# Side-chain swaps in a minibinder against a PaaI family thioesterase

The target was a PaaI family thioesterase from Bacteroidota.

Target sequence: MIKKILNPYRKIENYSCFGCSPTNPIGLRLNFLEKGDEIICEWEPSNLYEGWINILHGGIQATLIDEIASWAVFVKIGLAGVTRDISVKYRKPVYVSDGKVTCKAKVLGIQRNLANIAVELYSKDVLCAEGKVVYFLFSLDESQEKFKYPGVEAFYEK

Starting binder sequence: GAARVERRFRRLLRDLAEAARTSSTFTPRQLRDFRREARRLRRLARGSPELRRTFRKALEAARENNLLGFAYQIREARRIFQEENQ

Predicted complex (target, then binder):
């Protein structure tokens, strides 16, 4: 079953995340779905995000990977935190003209306060990039105080 | 039935969230109580190999004093249970 993940940060004044804020005029404006143990993001590139002509910039691919990993933490772990490490392996070019890019993230495990997230990035159903993200987790109180994390229930429809 | 198991999952996850407010490890009382409830849920849910594997990982996390890992596995167990009993 596929569930829509809500963005409760929309209610925060001056929220301008480059990855997920719907009101950032230069951002990616990402939305997320949950299917089983995976978080899924589908995103339509434009030529504004090219590196070489018709090739999606590797840094934008890394941004997609980092963002979906943070959303896996928000909804699968129920905390906030910060990226400690990101590693991206680029396997094939992503052509902007091929349209929709699909990212899939899953939690590999948690050791103490470090979460390990695997991310795959697809174009036309072909695996084009892989990410491994290590996320430093804050306690729930710190997540709420530092990052206004609203609790995992806020990400789902009532 | 399935509604009773779901209510127990929700209670355990609420209690785990409260424990995780300030810590990534268990107190001795929390460790005893949370493991007991996870074992009870494992028995009551009876589920698939996937569900049993998830409870095993939760109990492994508990042996490692890994509160956050335990909570993650219990949340996954609830998701699997819901999918298998929809």
């Amino acid at each position: 079953m596929i569930k829509k993940i809500l963005n409760p940060y929309r209610k925060i004044e001056n929220y301008s995340c480059f990855g997920c804020s719907p009101t950032n005029p230069i951002g990616l404006r990402l939305n997320f779905l949950e299917k089983g143990d995976e978080i899924i993001c589908e995103w339509e590139p434009s030529n504004l995000y090219e590196g070489w002509i018709n090739i999606l910039h590797g840094g934008i691919q890394a941004t997609l990977i980092d963002e979906i990993a943070s959303w896996a933490v928000f909804v699968k772990i129920g905390l906030a935190g910060v990226t400690r490490d990101i590693s991206v392996k680029y396997r094939k070019p992503v052509y902007v003209s091929d349209g929709k890019v699909t990212c899939k993230a899953k939690v590999l495990g948690i050791q103490r306060n470090l979460a390990n997230i695997a991310v795959e990035l697809y174009s036309k159903d072909v695996l084009c990039a892989e990410g491994k993200v290590v996320y430093f987790l804050f306690s729930l109180d710190e997540s709420q105080e530092k990052f206004k994390y609203p609790g995992v229930e806020a990400f789902y429809e009532k | 039935g399935a509604a009773r198991v779901e209510r127990r999952f929700r209670r355990l996850l609420r209690d785990l969230a409260e424990a995780a407010r300030t810590s990534s490890t268990f107190t001795p009382r929390q460790l005893r109580d949370f493991r007991r409830e996870a074992r009870r849920l494992r028995r009551l849910a009876r589920g698939s190999p996937e569900l049993r594997r998830t409870f095993r990982k939760a109990l492994e996390a508990a042996r490692e004093n890994n509160l956050l890992g335990f909570a993650y596995q219990i949340r996954e167990a609830r998701r699997i249970f819901q999918e298998e009993n929809q």

Nothing was measured at the bench; every structure and outcome below is a computed prediction.

## Helix 4 and the target's backbone

The first design carried R79A. In the binder's helix 4, Arg79 had hydrogen-bonded to the backbone of target Gly36 and rested against Gly36 and Asp37, near the like charge of target Lys76. Compared with the starting design, the variant showed a large loss of predicted affinity. It could not be placed reliably on the target, suggesting that arginine's reach and hydrogen bonding outweighed any repulsion.

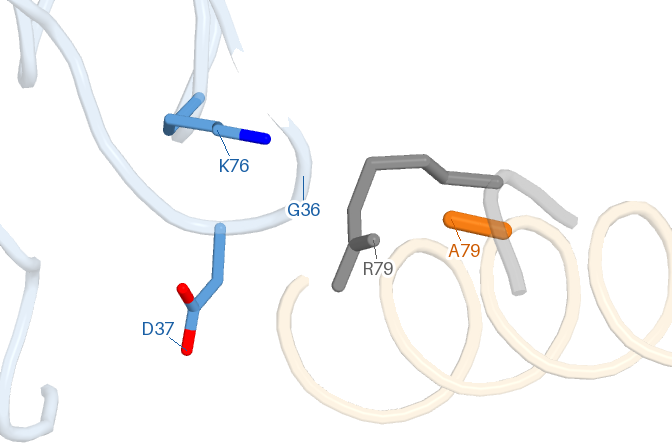
R79A beside target Gly36, Asp37 and Lys76, with the old side chain in gray, the new one in orange and target residues in blue. These views use one predicted model apiece and draw its polar contacts as dashes; a bond that most other predictions lack is treated as absent in the text.

G69Q changed a helix 4 glycine that had only grazed target Ile110. This variant's modelled binding was stronger than that of the starting design, and the swap was kept. Gln69 hydrogen-bonded to the Ile110 backbone, and binder Leu68 settled against the same residue. Glutamine probably bridged a gap that glycine could not.

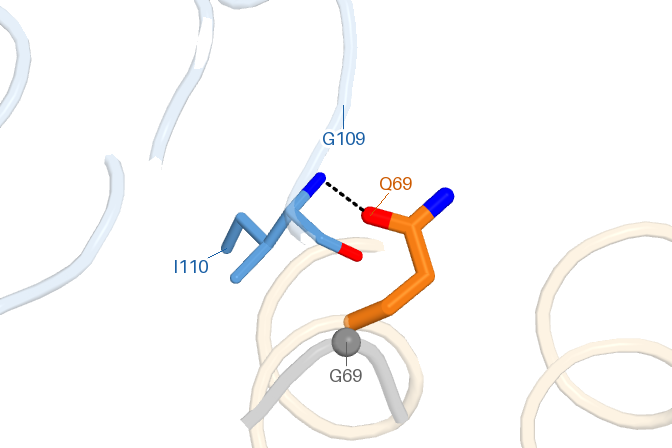
G69Q with target Gly109 and Ile110.

## Helix 1 and the loop before helix 4

R21E reversed a charge in helix 1. Binder Arg21 had made backbone hydrogen bonds to target Ser139 and Asp141, lain against Leu140 and Asp141, formed a salt bridge with Asp141 and hydrogen-bonded to Gln144. What the swap produced was far weaker predicted binding. Glu21 kept only the Ser139 and Leu140 contacts, and binder Ala20 lost its backbone bond to Leu140. An acid beside Asp141 likely replaced attraction with repulsion.

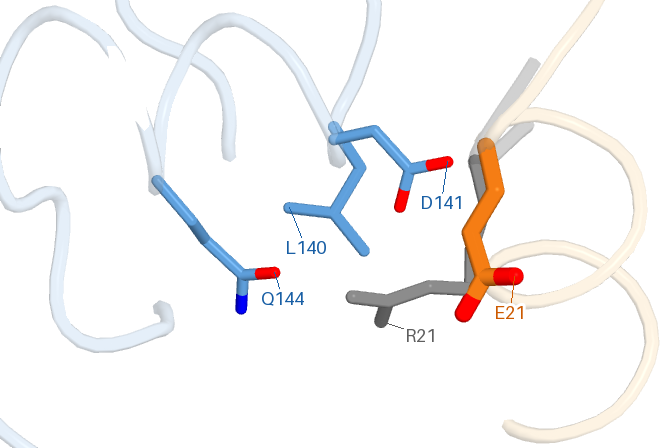
R21E with target Leu140, Asp141 and Gln144.

A20F enlarged binder Ala20, whose contact had been a backbone-to-backbone hydrogen bond with target Leu140. Against the best design so far, this binder showed about the same computed affinity, and the swap was not kept. Phe20 preserved the bond and leaned on target Leu79 and Leu140, but the extra hydrophobic contact apparently added little.

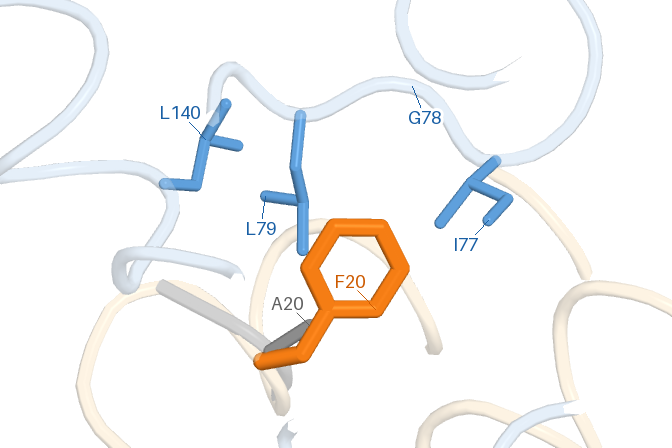
A20F with target Ile77, Gly78, Leu79 and Leu140.

R21Y/Q86D replaced both the arginine paired with target Asp141 and the binder's terminal glutamine, which had brushed target Met1. Binding was predicted to be far weaker than that of the best design so far. No dependable arrangement of the complex emerged. Given R21E, losing Arg21 was the likelier cause, although the swaps were not tested separately.

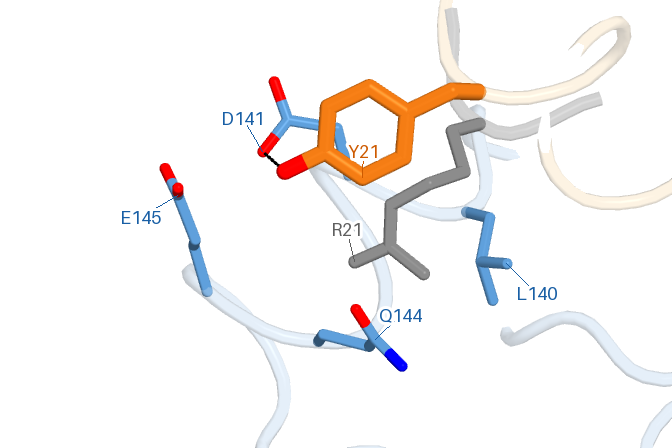
R21Y with target Leu140, Asp141, Gln144 and Glu145.

N66W altered the binder loop before helix 4, where Asn66 had hydrogen-bonded to the backbone of target Ile110. The result was much weaker modelled binding. The binder's position became uncertain, perhaps because a bulky indole could not reproduce the small amide's bond.

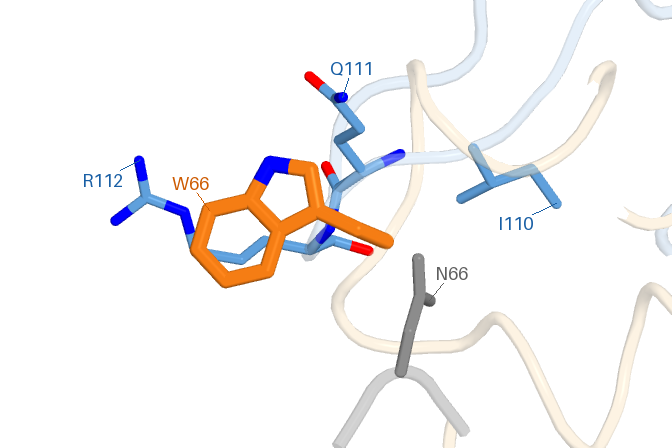
N66W laid onto the earlier design's pose, with target Ile110, Gln111 and Arg112.

A17I/E83D changed peripheral binder residues: Ala17 had lightly touched target Leu140, and Glu83 had skimmed target Gly36. Relative to the best design so far, the variant showed essentially no change in predicted affinity, and neither swap was retained. Ile17 still only grazed Leu140, while Asp83 made no lasting contact. Both positions seemed to contribute little directly.

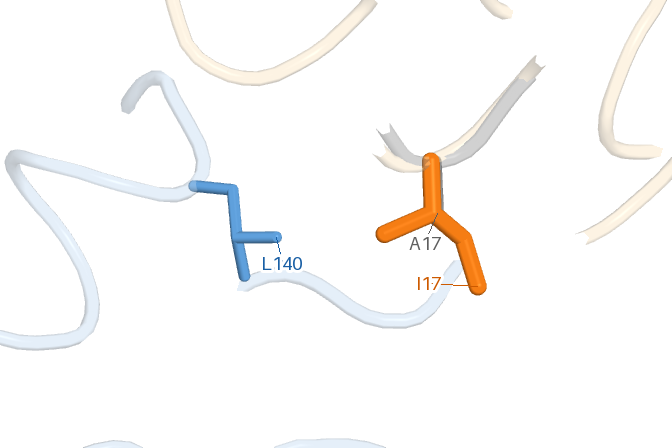
A17I with target Leu140.

R21L put a hydrophobic side chain where binder Arg21 had engaged target Asp141 and Gln144. This design's computed binding was far weaker than that of the best design so far. It had no well-defined placement, plausibly because leucine could supply neither the salt bridge nor a side-chain hydrogen bond.

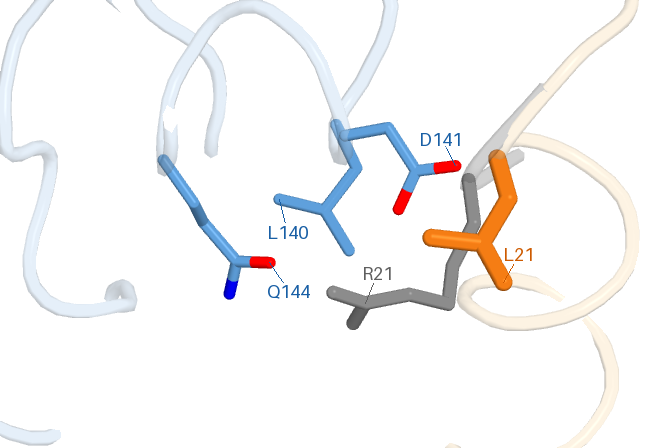
R21L with target Leu140, Asp141 and Gln144.

## Contacts around target Ile77 and Leu140

A20Q again replaced the binder alanine whose backbone bonded to target Leu140. The swap produced tighter predicted binding and was carried forward with G69Q. Gln20 itself made only the same backbone bond, but binder Arg75 in helix 4 now hydrogen-bonded to the backbone of target Lys76 and Ile77. The benefit may therefore have been indirect, through a small change in how the binder sat.

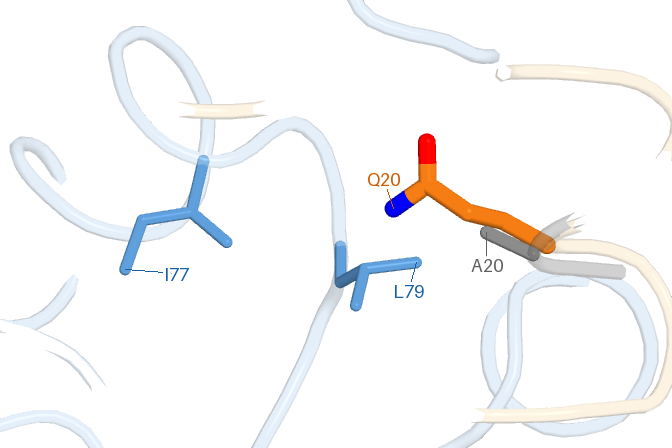
A20Q with target Ile77 and Leu79.

R75I replaced that arginine at the backbone of target Lys76 and Ile77. Compared with the best design so far, the binder showed a large drop in expected affinity. Ile75 scarcely reached either residue, and binder Arg79 no longer rested on target Asp37. A short, nonpolar side chain was probably a poor substitute opposite polar backbone groups.

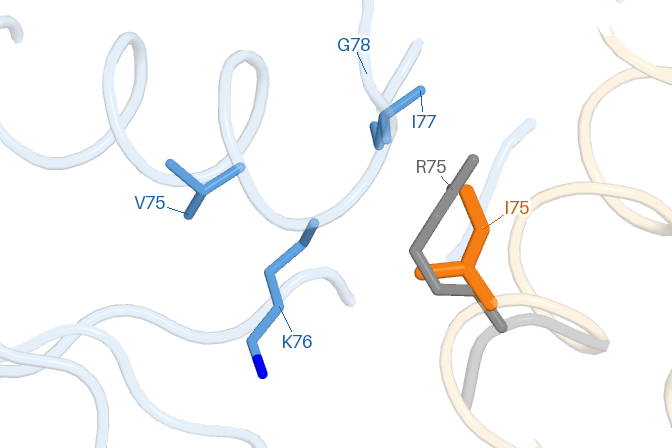
R75I with target Val75, Lys76, Ile77 and Gly78.

R21L was then made on the design containing Gln20, where binder Arg21 still paired with target Asp141 and bonded to Gln144. Its modelled binding was far weaker than that of the best design so far. This time the contacts could be read: Leu21 retained the backbone bonds and lay against target Leu140 and Asp141, but the salt bridge and Gln144 bond were gone. Binder Ser24 also lost a hydrogen bond to target Asn113. Packing apparently could not replace arginine's charged tip.

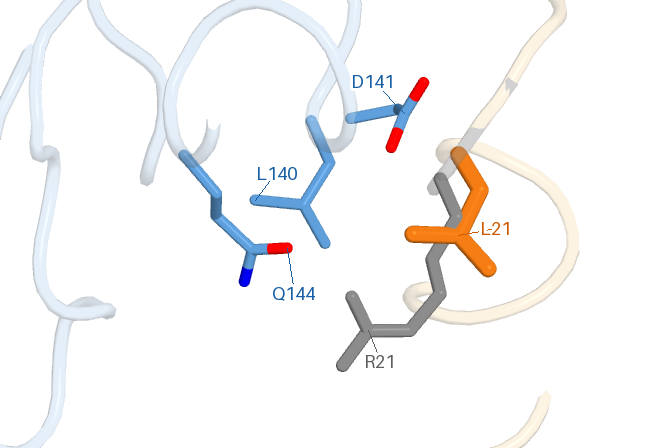
R21L beside target Leu140, Asp141 and Gln144.

## Target Ile110 to Asn113 and the face of helix 4

Q69V exchanged the binder glutamine that bonded to the backbone of target Ile110. What it produced was much weaker computed binding. Val69 sat against Ile110 without a hydrogen bond, and binder Asn66 lost its own bond there. Together with G69Q, this suggested that position 69 needed polar reach more than added bulk.

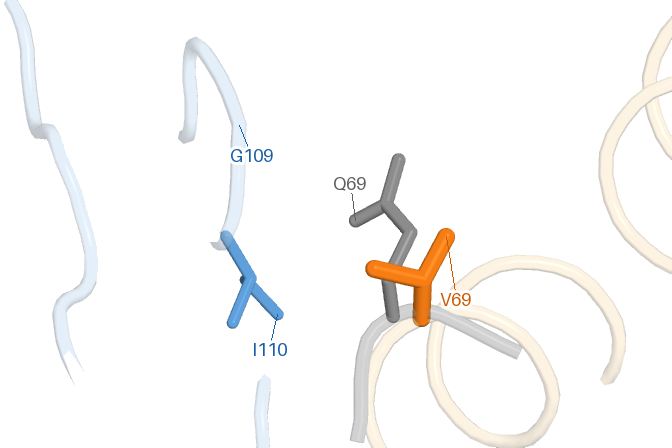
Q69V with target Gly109 and Ile110.

N66W was repeated with Gln20 present, again replacing the binder amide bonded to the backbone of target Ile110. Against the best design so far, the variant showed a loss of predicted affinity. Trp66 lay along target Gln111 and Arg112, while binder Leu68 shifted from Ile110 to Asn113. The new packing seemingly did not repay the missing hydrogen bond.

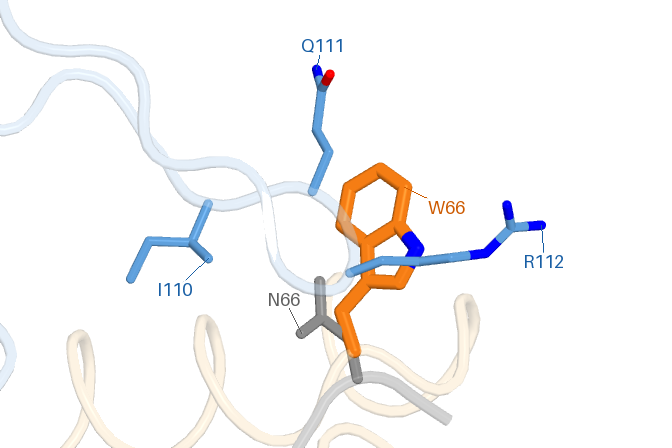
N66W with target Ile110, Gln111 and Arg112.

A17E/L68N changed binder Ala17, at the edge of target Leu140, and binder Leu68, which had nestled against target Leu79, Ile110 and Leu137. This variant's predicted binding was stronger than that of the best design so far, and both swaps were kept. Glu17 still hardly met Leu140, whereas binder Asn68 and Asn66 gained hydrogen bonds to the backbone of target Arg112. Binder Arg75 lost its bonds to the target's backbone. The new polar contacts may have outweighed that loss and the leucine's packing, but neither swap was tested alone.

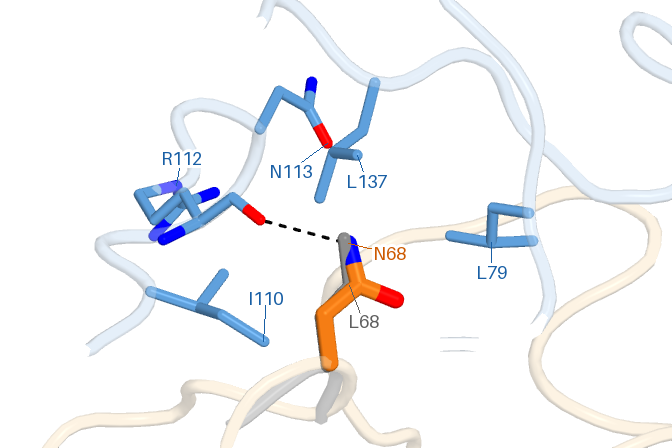
L68N with target Leu79, Ile110, Arg112, Asn113 and Leu137.

N66H/E76K replaced binder Asn66, now bonded to the backbone of target Ile110 and Arg112, and binder Glu76, which had formed a salt bridge with target Lys76. The pair produced weaker modelled binding. His66 merely rested on target Gln111, while the binder's new Lys76 and its Arg79 formed salt bridges with target Asp37. Losing the asparagine's bonds would fit the N66W results, although the charge reversal could also have contributed.

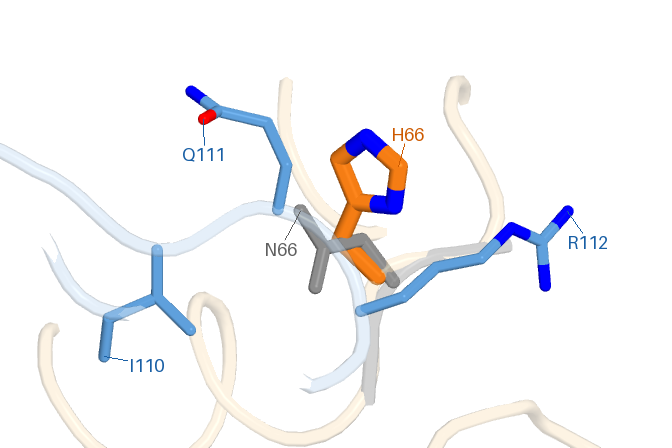
N66H with target Ile110, Gln111 and Arg112.

## The interface as a whole

The best design overall carried A17E/A20Q/L68N/G69Q. It was predicted to bind far better than the starting design, with a confidently modelled interface.

Final binder sequence: GAARVERRFRRLLRDLEEAQRTSSTFTPRQLRDFRREARRLRRLARGSPELRRTFRKALEAARENNLNQFAYQIREARRIFQEENQ

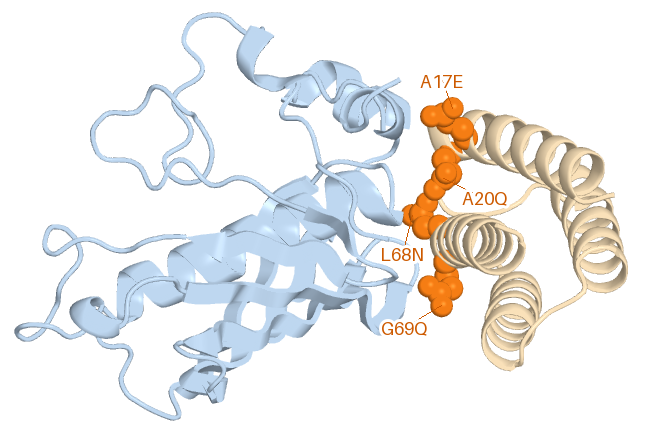
The final complex, with the target in pale blue, the binder in pale orange and side chains that differ from the start as orange spheres.

The predictions favored a binder that hydrogen-bonded to this target's exposed backbone. Amide side chains suited the stretch from target Ile110 to Arg112: asparagine at binder position 66, glutamine at 69 and, as part of a double swap, asparagine at 68. In helix 1, they favored Arg21 opposite target Asp141 and Gln144 over every replacement tried, with glutamine beside it at 20.

In helix 4, they favored the long, hydrogen-bonding side chains of Arg79 and Arg75, although the latter's bonds were absent from the final model. Binder Tyr72, lying against target Lys76, Val107 and Ile110, and binder Glu76, paired with target Lys76, also supported the interface, as did binder Ser24 near target Asn113. None of these three was tested individually.

The predictions disfavored an acid facing target Asp141, and hydrophobic or aromatic replacements for the polar side chains at binder positions 21, 66, 69, 75 and 79. Where such replacements added packing, it did not appear to make up for the lost hydrogen bonds or charge pairing.